Designing a minibinder against a bacterial acylphosphatase

The target is a bacterial acylphosphatase, a small enzyme that hydrolyses acyl phosphates. The site spans the face of a helix, the loop leading into it, a second loop and the end of the chain.

Target sequence: MNKRLKITIEGEVQGVSFRYYAKAEADSLGLQGYIKNLPDGSVYVEVEGSDNALSKFVTWCHDGPKHAQVREINVDSVSELKGFKEFEIQFQ

Starting minibinder, 68 residues: LPTPAEFRAVMRTMRKDFRKLMAMIEAERRRDPDPLSPGMQEALGALRAYLAELANELQLNREAQQQQ

The predicted pose of the binder on its target:
Amino acid sequence: MNKRLKITIEGEVQGVSFRYYAKAEADSLGLQGYIKNLPDGSVYVEVEGSDNALSKFVTWCHDGPKHAQVREINVDSVSELKGFKEFEIQFQ
Amino acid sequence: LPTPAEFRAVMRTMRKDFRKLMAMIEAERRRDPDPLSPGMQEALGALRAYLAELANELQLNREAQQQQ
Repeated sequence: MNKRLKITIEGEVQGVSFRYYAKAEADSLGLQGYIKNLPDGSVYVEVEGSDNALSKFVTWCHDGPKHAQVREINVDSVSELKGFKEFEIQFQ
Repeated sequence: LPTPAEFRAVMRTMRKDFRKLMAMIEAERRRDPDPLSPGMQEALGALRAYLAELANELQLNREAQQQQ
């Protein structure tokens, strides 16, 4: 059963290619959604997929790419799907 | 450190994003030719963030090649 996660990632996470490596990870896990930088310095993700793929993605987010420093992650799970077609990077 | 395959995937995505950013800047210029408009400032901010991440990627690639 697929579900949707809303993830807010706080820390030193902008300017370190977080979004680009997150897209590579999401693509490899077969996940769809989007990721963007927020004006407050955090990174926001909505991502849909199986529980197993989503768990692996969240685990990846706790580490992030080299030079990222993830200090806090907030995850909200929603059962209603938006039906994303791919995983995309969005600009503000 | 990224593998060569990861680097290539990220660079393909960044090249696509550059084209989107240029199109966004062009569209905003046509919508409001004032270079200080809020929309233009937002678009230029996105470009600045992109360039910082591109510089980071080039540094990571240099580091990965030095470990080979």

On the target, the loop of Gly15, Val16 and Ser17 runs into a helix bearing Arg19, Tyr20 and Tyr21. Lys66 and His67 lie in the second loop, and Phe91 and Gln92 at the C-terminus. The binder meets this surface with two helices and an N-terminal loop. All structures and outcomes here come from structure prediction, not measurement, and real binding may differ. Each step makes one substitution in the reference, the best design so far, and is judged against it.

The first step is Leu21Ala, in the binder's first helix, where the leucine rests against target Phe91. The result is a large predicted loss. The model cannot place the variant with confidence, which suggests that alanine is too small to give the aromatic ring the hydrophobic cover it needs.

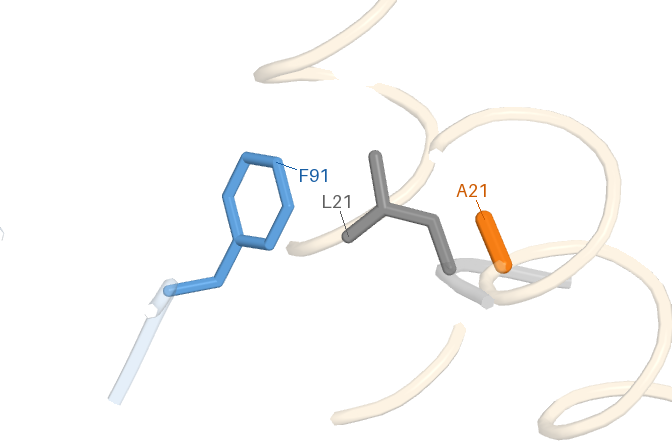
Leu21Ala beside target Phe91, with the old side chain in gray, the new one in orange and target residues in blue. Here and below, any dashes link polar atoms that lie close in one sampled model; the text counts only contacts that most of the models share.

Glu42Gln changes a second-helix glutamate that only grazes target Gln92. Predicted affinity stays about level, and the starting design remains the reference. The glutamine is just as peripheral, and a new contact between binder Met24 and target Phe91 brings no evident benefit.

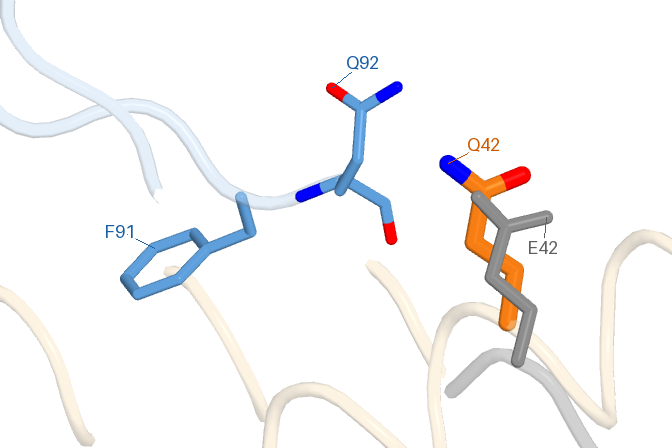
Glu42Gln with target Phe91 and Gln92.

Further along the second helix, Glu57Ala replaces a side chain that lies against target Ser17 and Tyr21 and hydrogen-bonds to both. The modelled interaction gets much stronger, and this variant becomes the reference. Ala57 bonds to target Ser17 through its backbone, binder Leu60 now reaches target Tyr21, and binder Glu6 comes near the like charge of target Glu25. Burying a bulky carboxylate here may have cost more than its hydrogen bonds repaid.

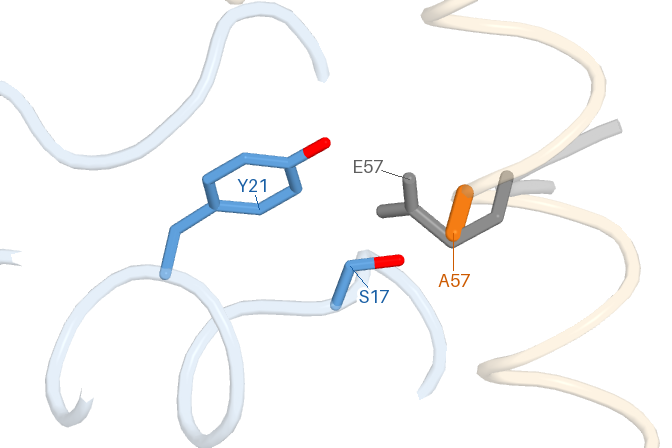
Glu57Ala with target Ser17 and Tyr21.

Glu63Gln, late in the second helix, neutralizes a residue that forms a salt bridge with target Lys66 and a hydrogen bond with His67. Predicted affinity falls sharply. Glutamine only brushes these residues, and binder Leu60 loses target Tyr21. The charge pair probably holds this end of the helix in place.

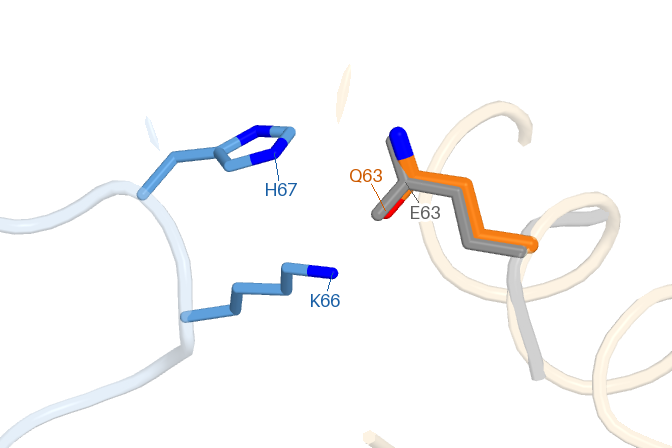
Glu63Gln with target Lys66 and His67.

Ala52Gly removes a second-helix methyl group from a residue that scarcely meets target Gly15. The variant is expected to be a weaker binder. Glycine makes the same marginal contact, so the interface does not explain the result; its greater flexibility may make the helix less stable.

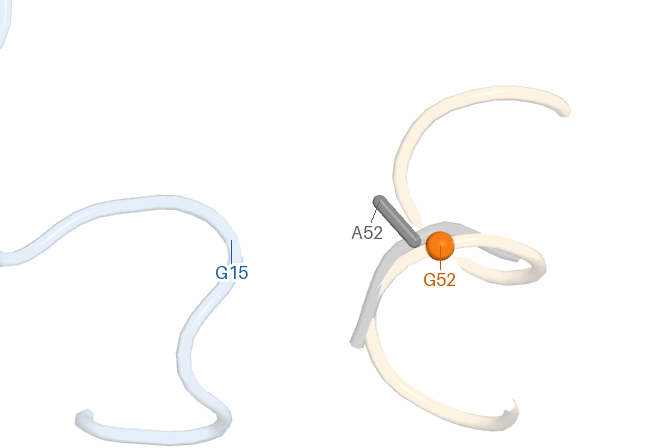
Ala52Gly near target Gly15.

Glu63Asp keeps the charge but shortens the binder side chain that pairs with target Lys66 and bonds to His67. By the model, this design is far less likely to bind. Aspartate loses the salt bridge and hardly reaches His67. Together with the glutamine result, this suggests that the position needs both charge and length.

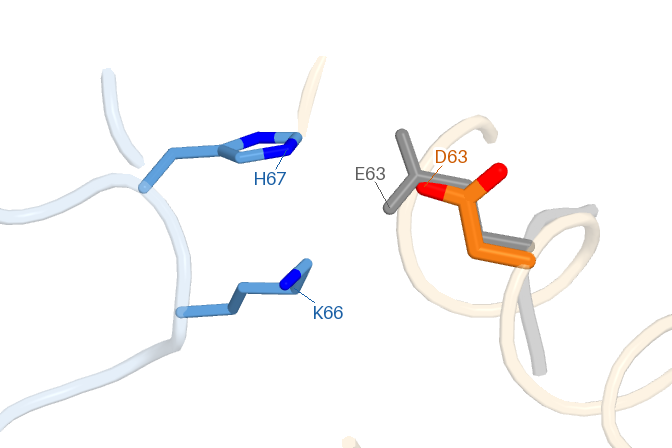
Glu63Asp with target Lys66 and His67.

In the first helix, Met14Arg replaces a methionine lying against target Tyr20. The predicted loss is large, and no reliable arrangement of the complex emerges. A likely reason is that arginine brings a strongly hydrated charge into a place suited to a flexible, nonpolar side chain.

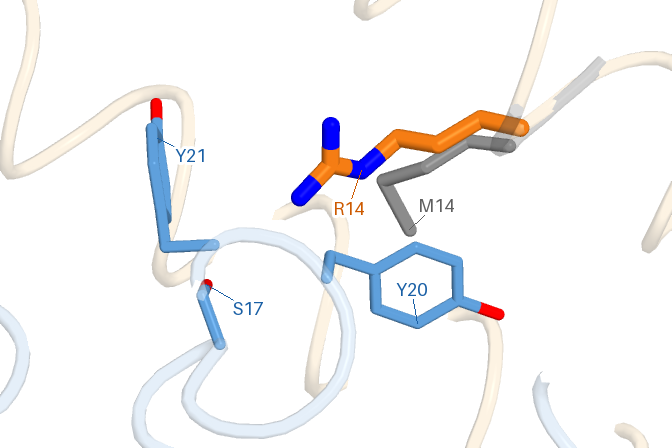
Met14Arg laid onto the reference pose, with target Ser17, Tyr20 and Tyr21.

Pro2Val alters the binder's N-terminal loop, where proline touches target Tyr21. The modelled interaction gets weaker. Valine keeps that contact, but binder Leu1 no longer meets target Lys66. Proline's ring restricts the backbone and may help to orient its neighbour.

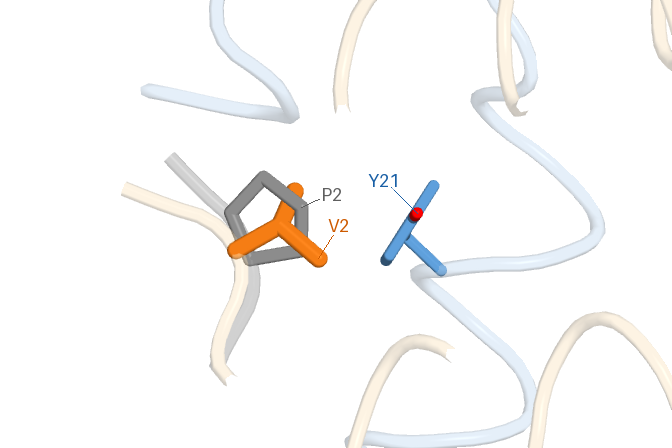
Pro2Val beside target Tyr21.

Asn56Gln lengthens a second-helix amide that sits against target Val16 and hydrogen-bonds to Ser17 and His67. Predicted affinity drops steeply. Glutamine still touches Val16 but makes neither bond, and binder Leu60 parts from target Lys66. The extra methylene seems to carry the amide out of register with its partners.

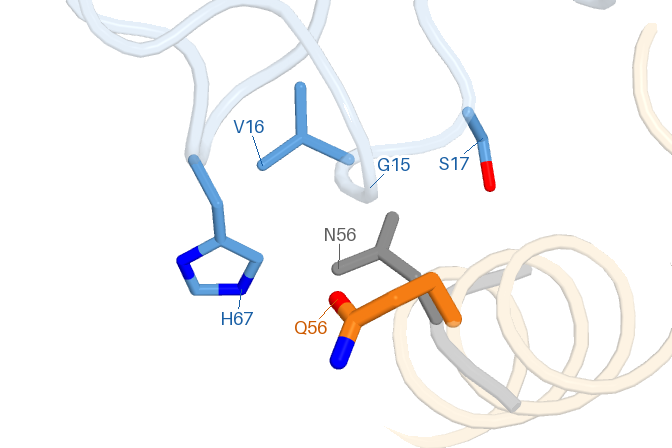
Asn56Gln with target Gly15, Val16, Ser17 and His67.

One turn along, Leu60Asn exchanges a leucine nestled among target Tyr21, Lys66 and His67 for a smaller, polar residue. This is expected to be a much weaker binder. Asparagine only skims those residues, and binder Asn56 and Glu63 lose their hydrogen bonds to target His67. The leucine's nonpolar bulk probably steadies the polar contacts around it.

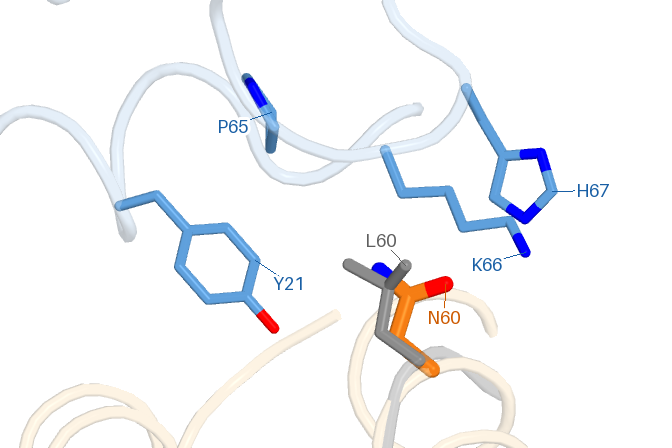
Leu60Asn with target Tyr21, Pro65, Lys66 and His67.

Val10Phe enlarges a first-helix residue that fits against target Tyr20 and Tyr21. The variant is much less likely to bind, by the model, which finds no dependable placement for it. Phenylalanine is also hydrophobic, but its ring may be too large for the space beside the tyrosines.

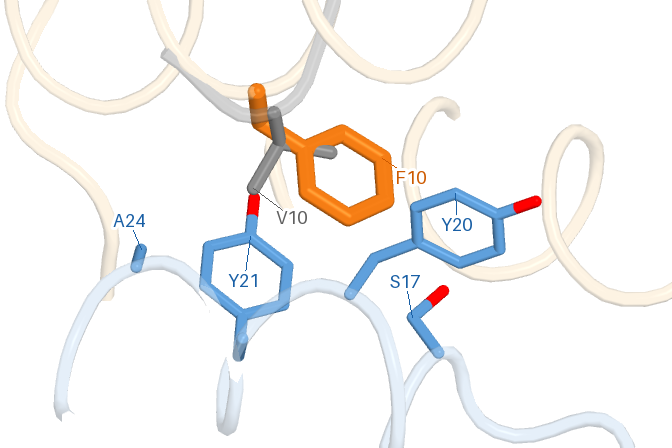
Val10Phe overlaid on the reference pose, with target Ser17, Tyr20, Tyr21 and Ala24.

Ala49Trp puts an indole on the second helix, where alanine makes only glancing contact with target Arg19. A large predicted loss follows. The tryptophan does lie against target Gly15, so the contacts alone give no clear cause. Its bulk may hinder the helix from seating on the target loop.

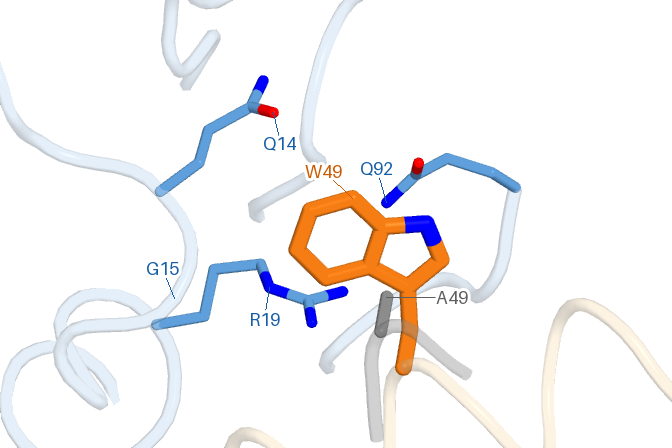
Ala49Trp with target Gln14, Gly15, Arg19 and Gln92.

Glu53Gln takes the charge from the middle of the second helix. The glutamate hydrogen-bonds to the backbone of target Gly15 and Ser17, leans on Gly15 and Tyr20, and also bonds to Ser17 through its own backbone. The modelled interaction gets far weaker, and the binder's position becomes uncertain. Backbone NH groups at the start of a helix often hold anions well, and a neutral amide is probably a poor substitute in this part of the target.

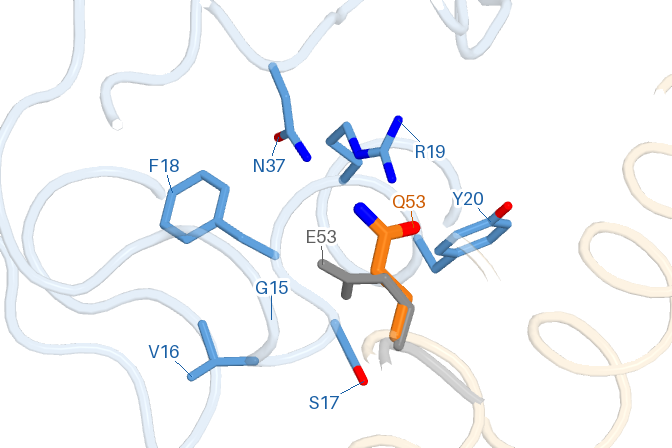
Glu53Gln laid onto the reference pose, with target Gly15 through Tyr20 and Asn37.

Asn56His places a ring where the binder's asparagine touches target Val16 and bonds to Ser17 and His67. Predicted affinity is essentially unchanged, so the reference keeps asparagine. Histidine preserves those contacts, rests on His67 and adds bonds to the backbone of target Val16 and Lys66. However, binder Glu53 loses its bond to the target Ser17 backbone, and binder Leu60 and Glu63 lose their respective packing and hydrogen bond with target His67. The gains and losses plausibly cancel.

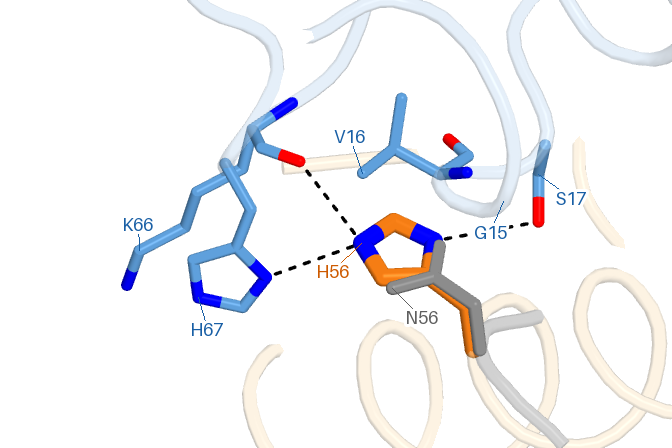
Asn56His with target Gly15, Val16, Ser17, Lys66 and His67.

Asp17Leu replaces a first-helix aspartate that hydrogen-bonds to target Tyr20 and lies against both Tyr20 and Phe91. The design is expected to be a far weaker binder, and the model gives it no trustworthy bound position. Despite the aromatic surroundings, this spot appears to need a hydrogen-bond partner for the tyrosine, which leucine cannot supply.

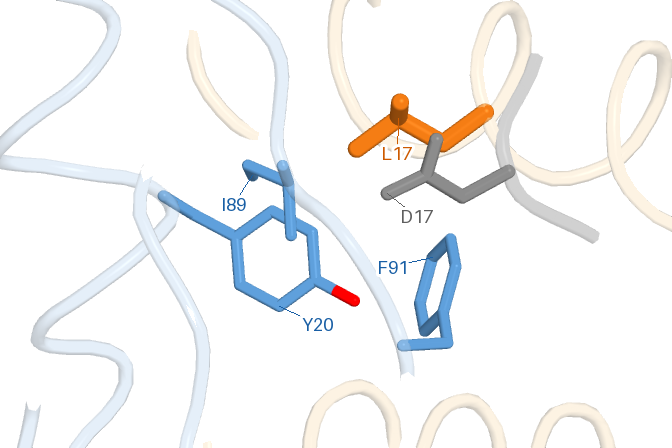
Asp17Leu overlaid on the reference pose, with target Tyr20, Ile89 and Phe91.

Glu53Asp shortens the binder's acidic side chain that bonds to the backbone of target Gly15 and Ser17 and touches Tyr20. The predicted gain is large, and this design, which also carries Glu57Ala, becomes the reference. Aspartate bonds to the backbone of target Gly15, Val16 and Ser17 and forms a salt bridge with Arg19. It also sits against Ser17 and Tyr20 and keeps its own backbone bond to Ser17. The shorter chain seems to set the charge more exactly in the loop.

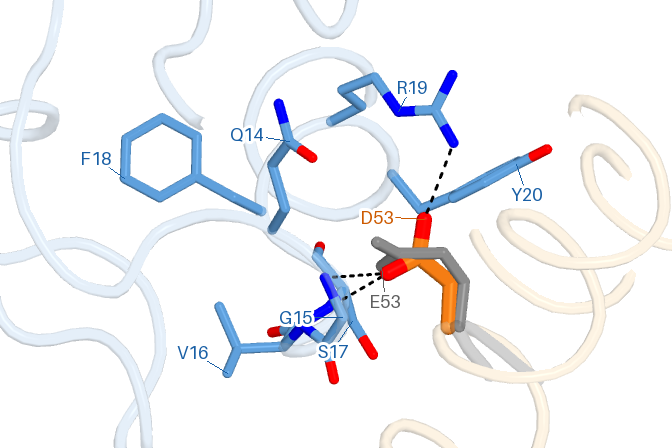
Glu53Asp with target residues Gln14 through Tyr20.

Val10Glu introduces an acid where the binder's valine meets target Tyr20 and Tyr21. Predicted affinity falls a long way, and the complex cannot be modelled with confidence. Burying a charge against the rings is probably costly. Taken with the phenylalanine result, this points to a position that prefers something both compact and nonpolar.

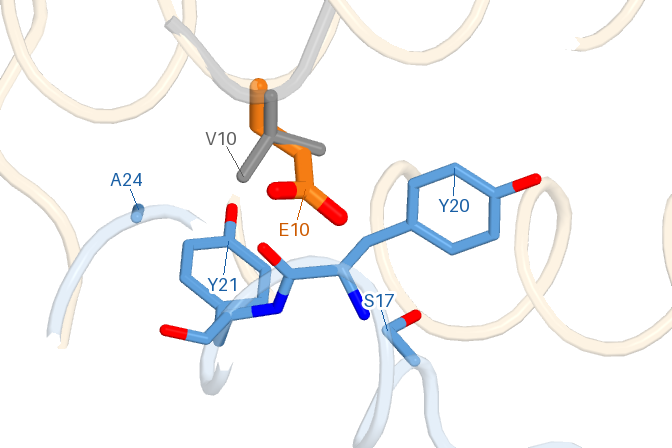
Val10Glu laid onto the reference pose, with target Ser17, Tyr20, Tyr21 and Ala24.

Glu42Gly removes a second-helix side chain that, in the present reference, rests on target Gln92. The modelled interaction is about as strong as before, and the reference stands. Glycine has no consistent contact with the target, suggesting that the contact with Gln92 contributes little.

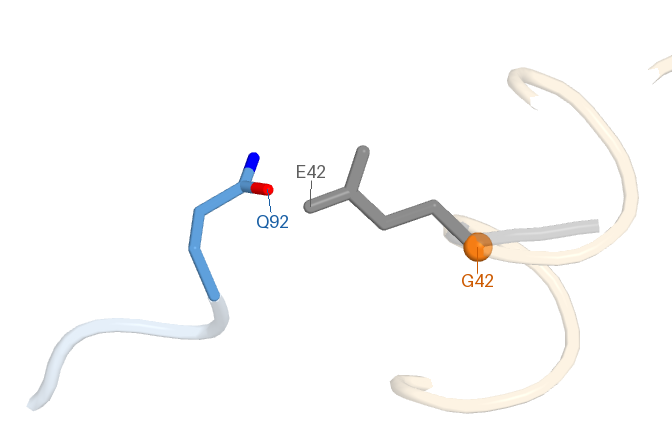
Glu42Gly near target Gln92.

Glu42Gln, now in the design carrying Asp53 and Ala57, swaps that same glutamate against target Gln92 for its amide. There is no appreciable predicted gain or loss, and the substitution is not kept. Glutamine retains the contact, so charge appears to matter little at this edge of the interface.

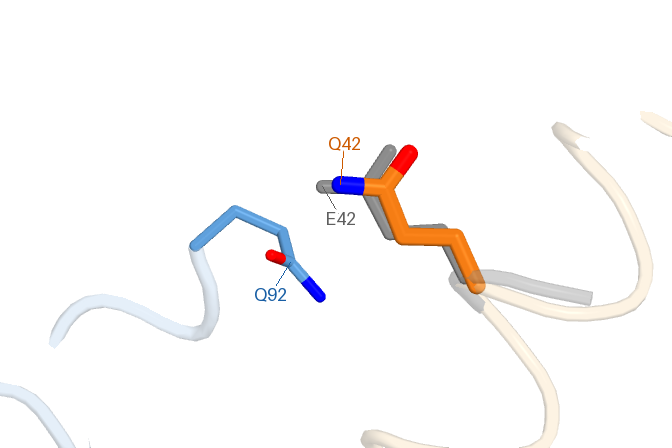
Glu42Gln beside target Gln92.

The best design overall carries Glu53Asp and Glu57Ala. It is expected to be a much stronger binder than the starting design, and its interface is predicted with confidence.

Final sequence: LPTPAEFRAVMRTMRKDFRKLMAMIEAERRRDPDPLSPGMQEALGALRAYLADLANALQLNREAQQQQ

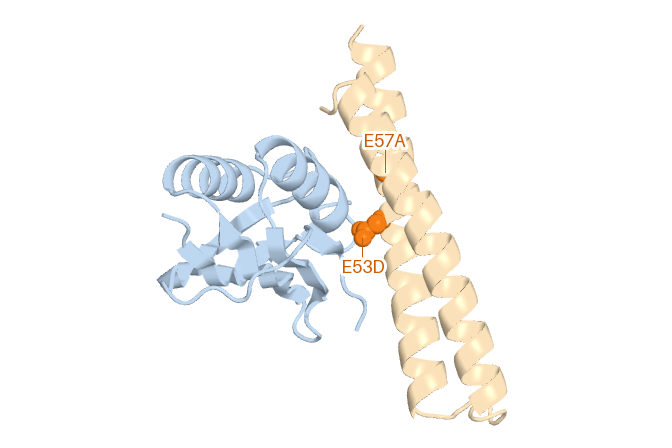
The whole final complex, with the target in pale blue, the binder in pale orange and the side chains changed by Glu53Asp and Glu57Ala as orange spheres.

The predictions favor a binder that sets a short carboxylate into the target loop from Gly15 to Ser17, within reach of Arg19. At binder position 53, aspartate ranks well above glutamate, and glutamate well above glutamine. Nearby, position 57 does much better with a small alanine than with glutamate. Position 56 needs a polar side chain shaped to bond with target Ser17 and His67, as asparagine and histidine are and glutamine is not. Toward target Lys66 and His67, the model prefers a hydrophobic leucine at binder position 60 and the full reach and charge of glutamate at 63. The same shortening from glutamate to aspartate thus helps at one position and hurts at another.

Across target Tyr20, Tyr21 and Phe91, the predictions favor a well-fitted and mostly nonpolar first helix, with compact Val10, Met14 and Leu21, and with Asp17 providing a hydrogen bond to target Tyr20. Binder Pro2 and Ala52 are worth keeping, probably for the shape of the backbone, while position 42 tolerates both glutamine and glycine. The changes to avoid in the binder, by the model, are charge at 10 or 14, large rings at 10 or 49, loss of hydrophobic bulk at 21 or 60, and removal of the acid at 17, 53 or 63.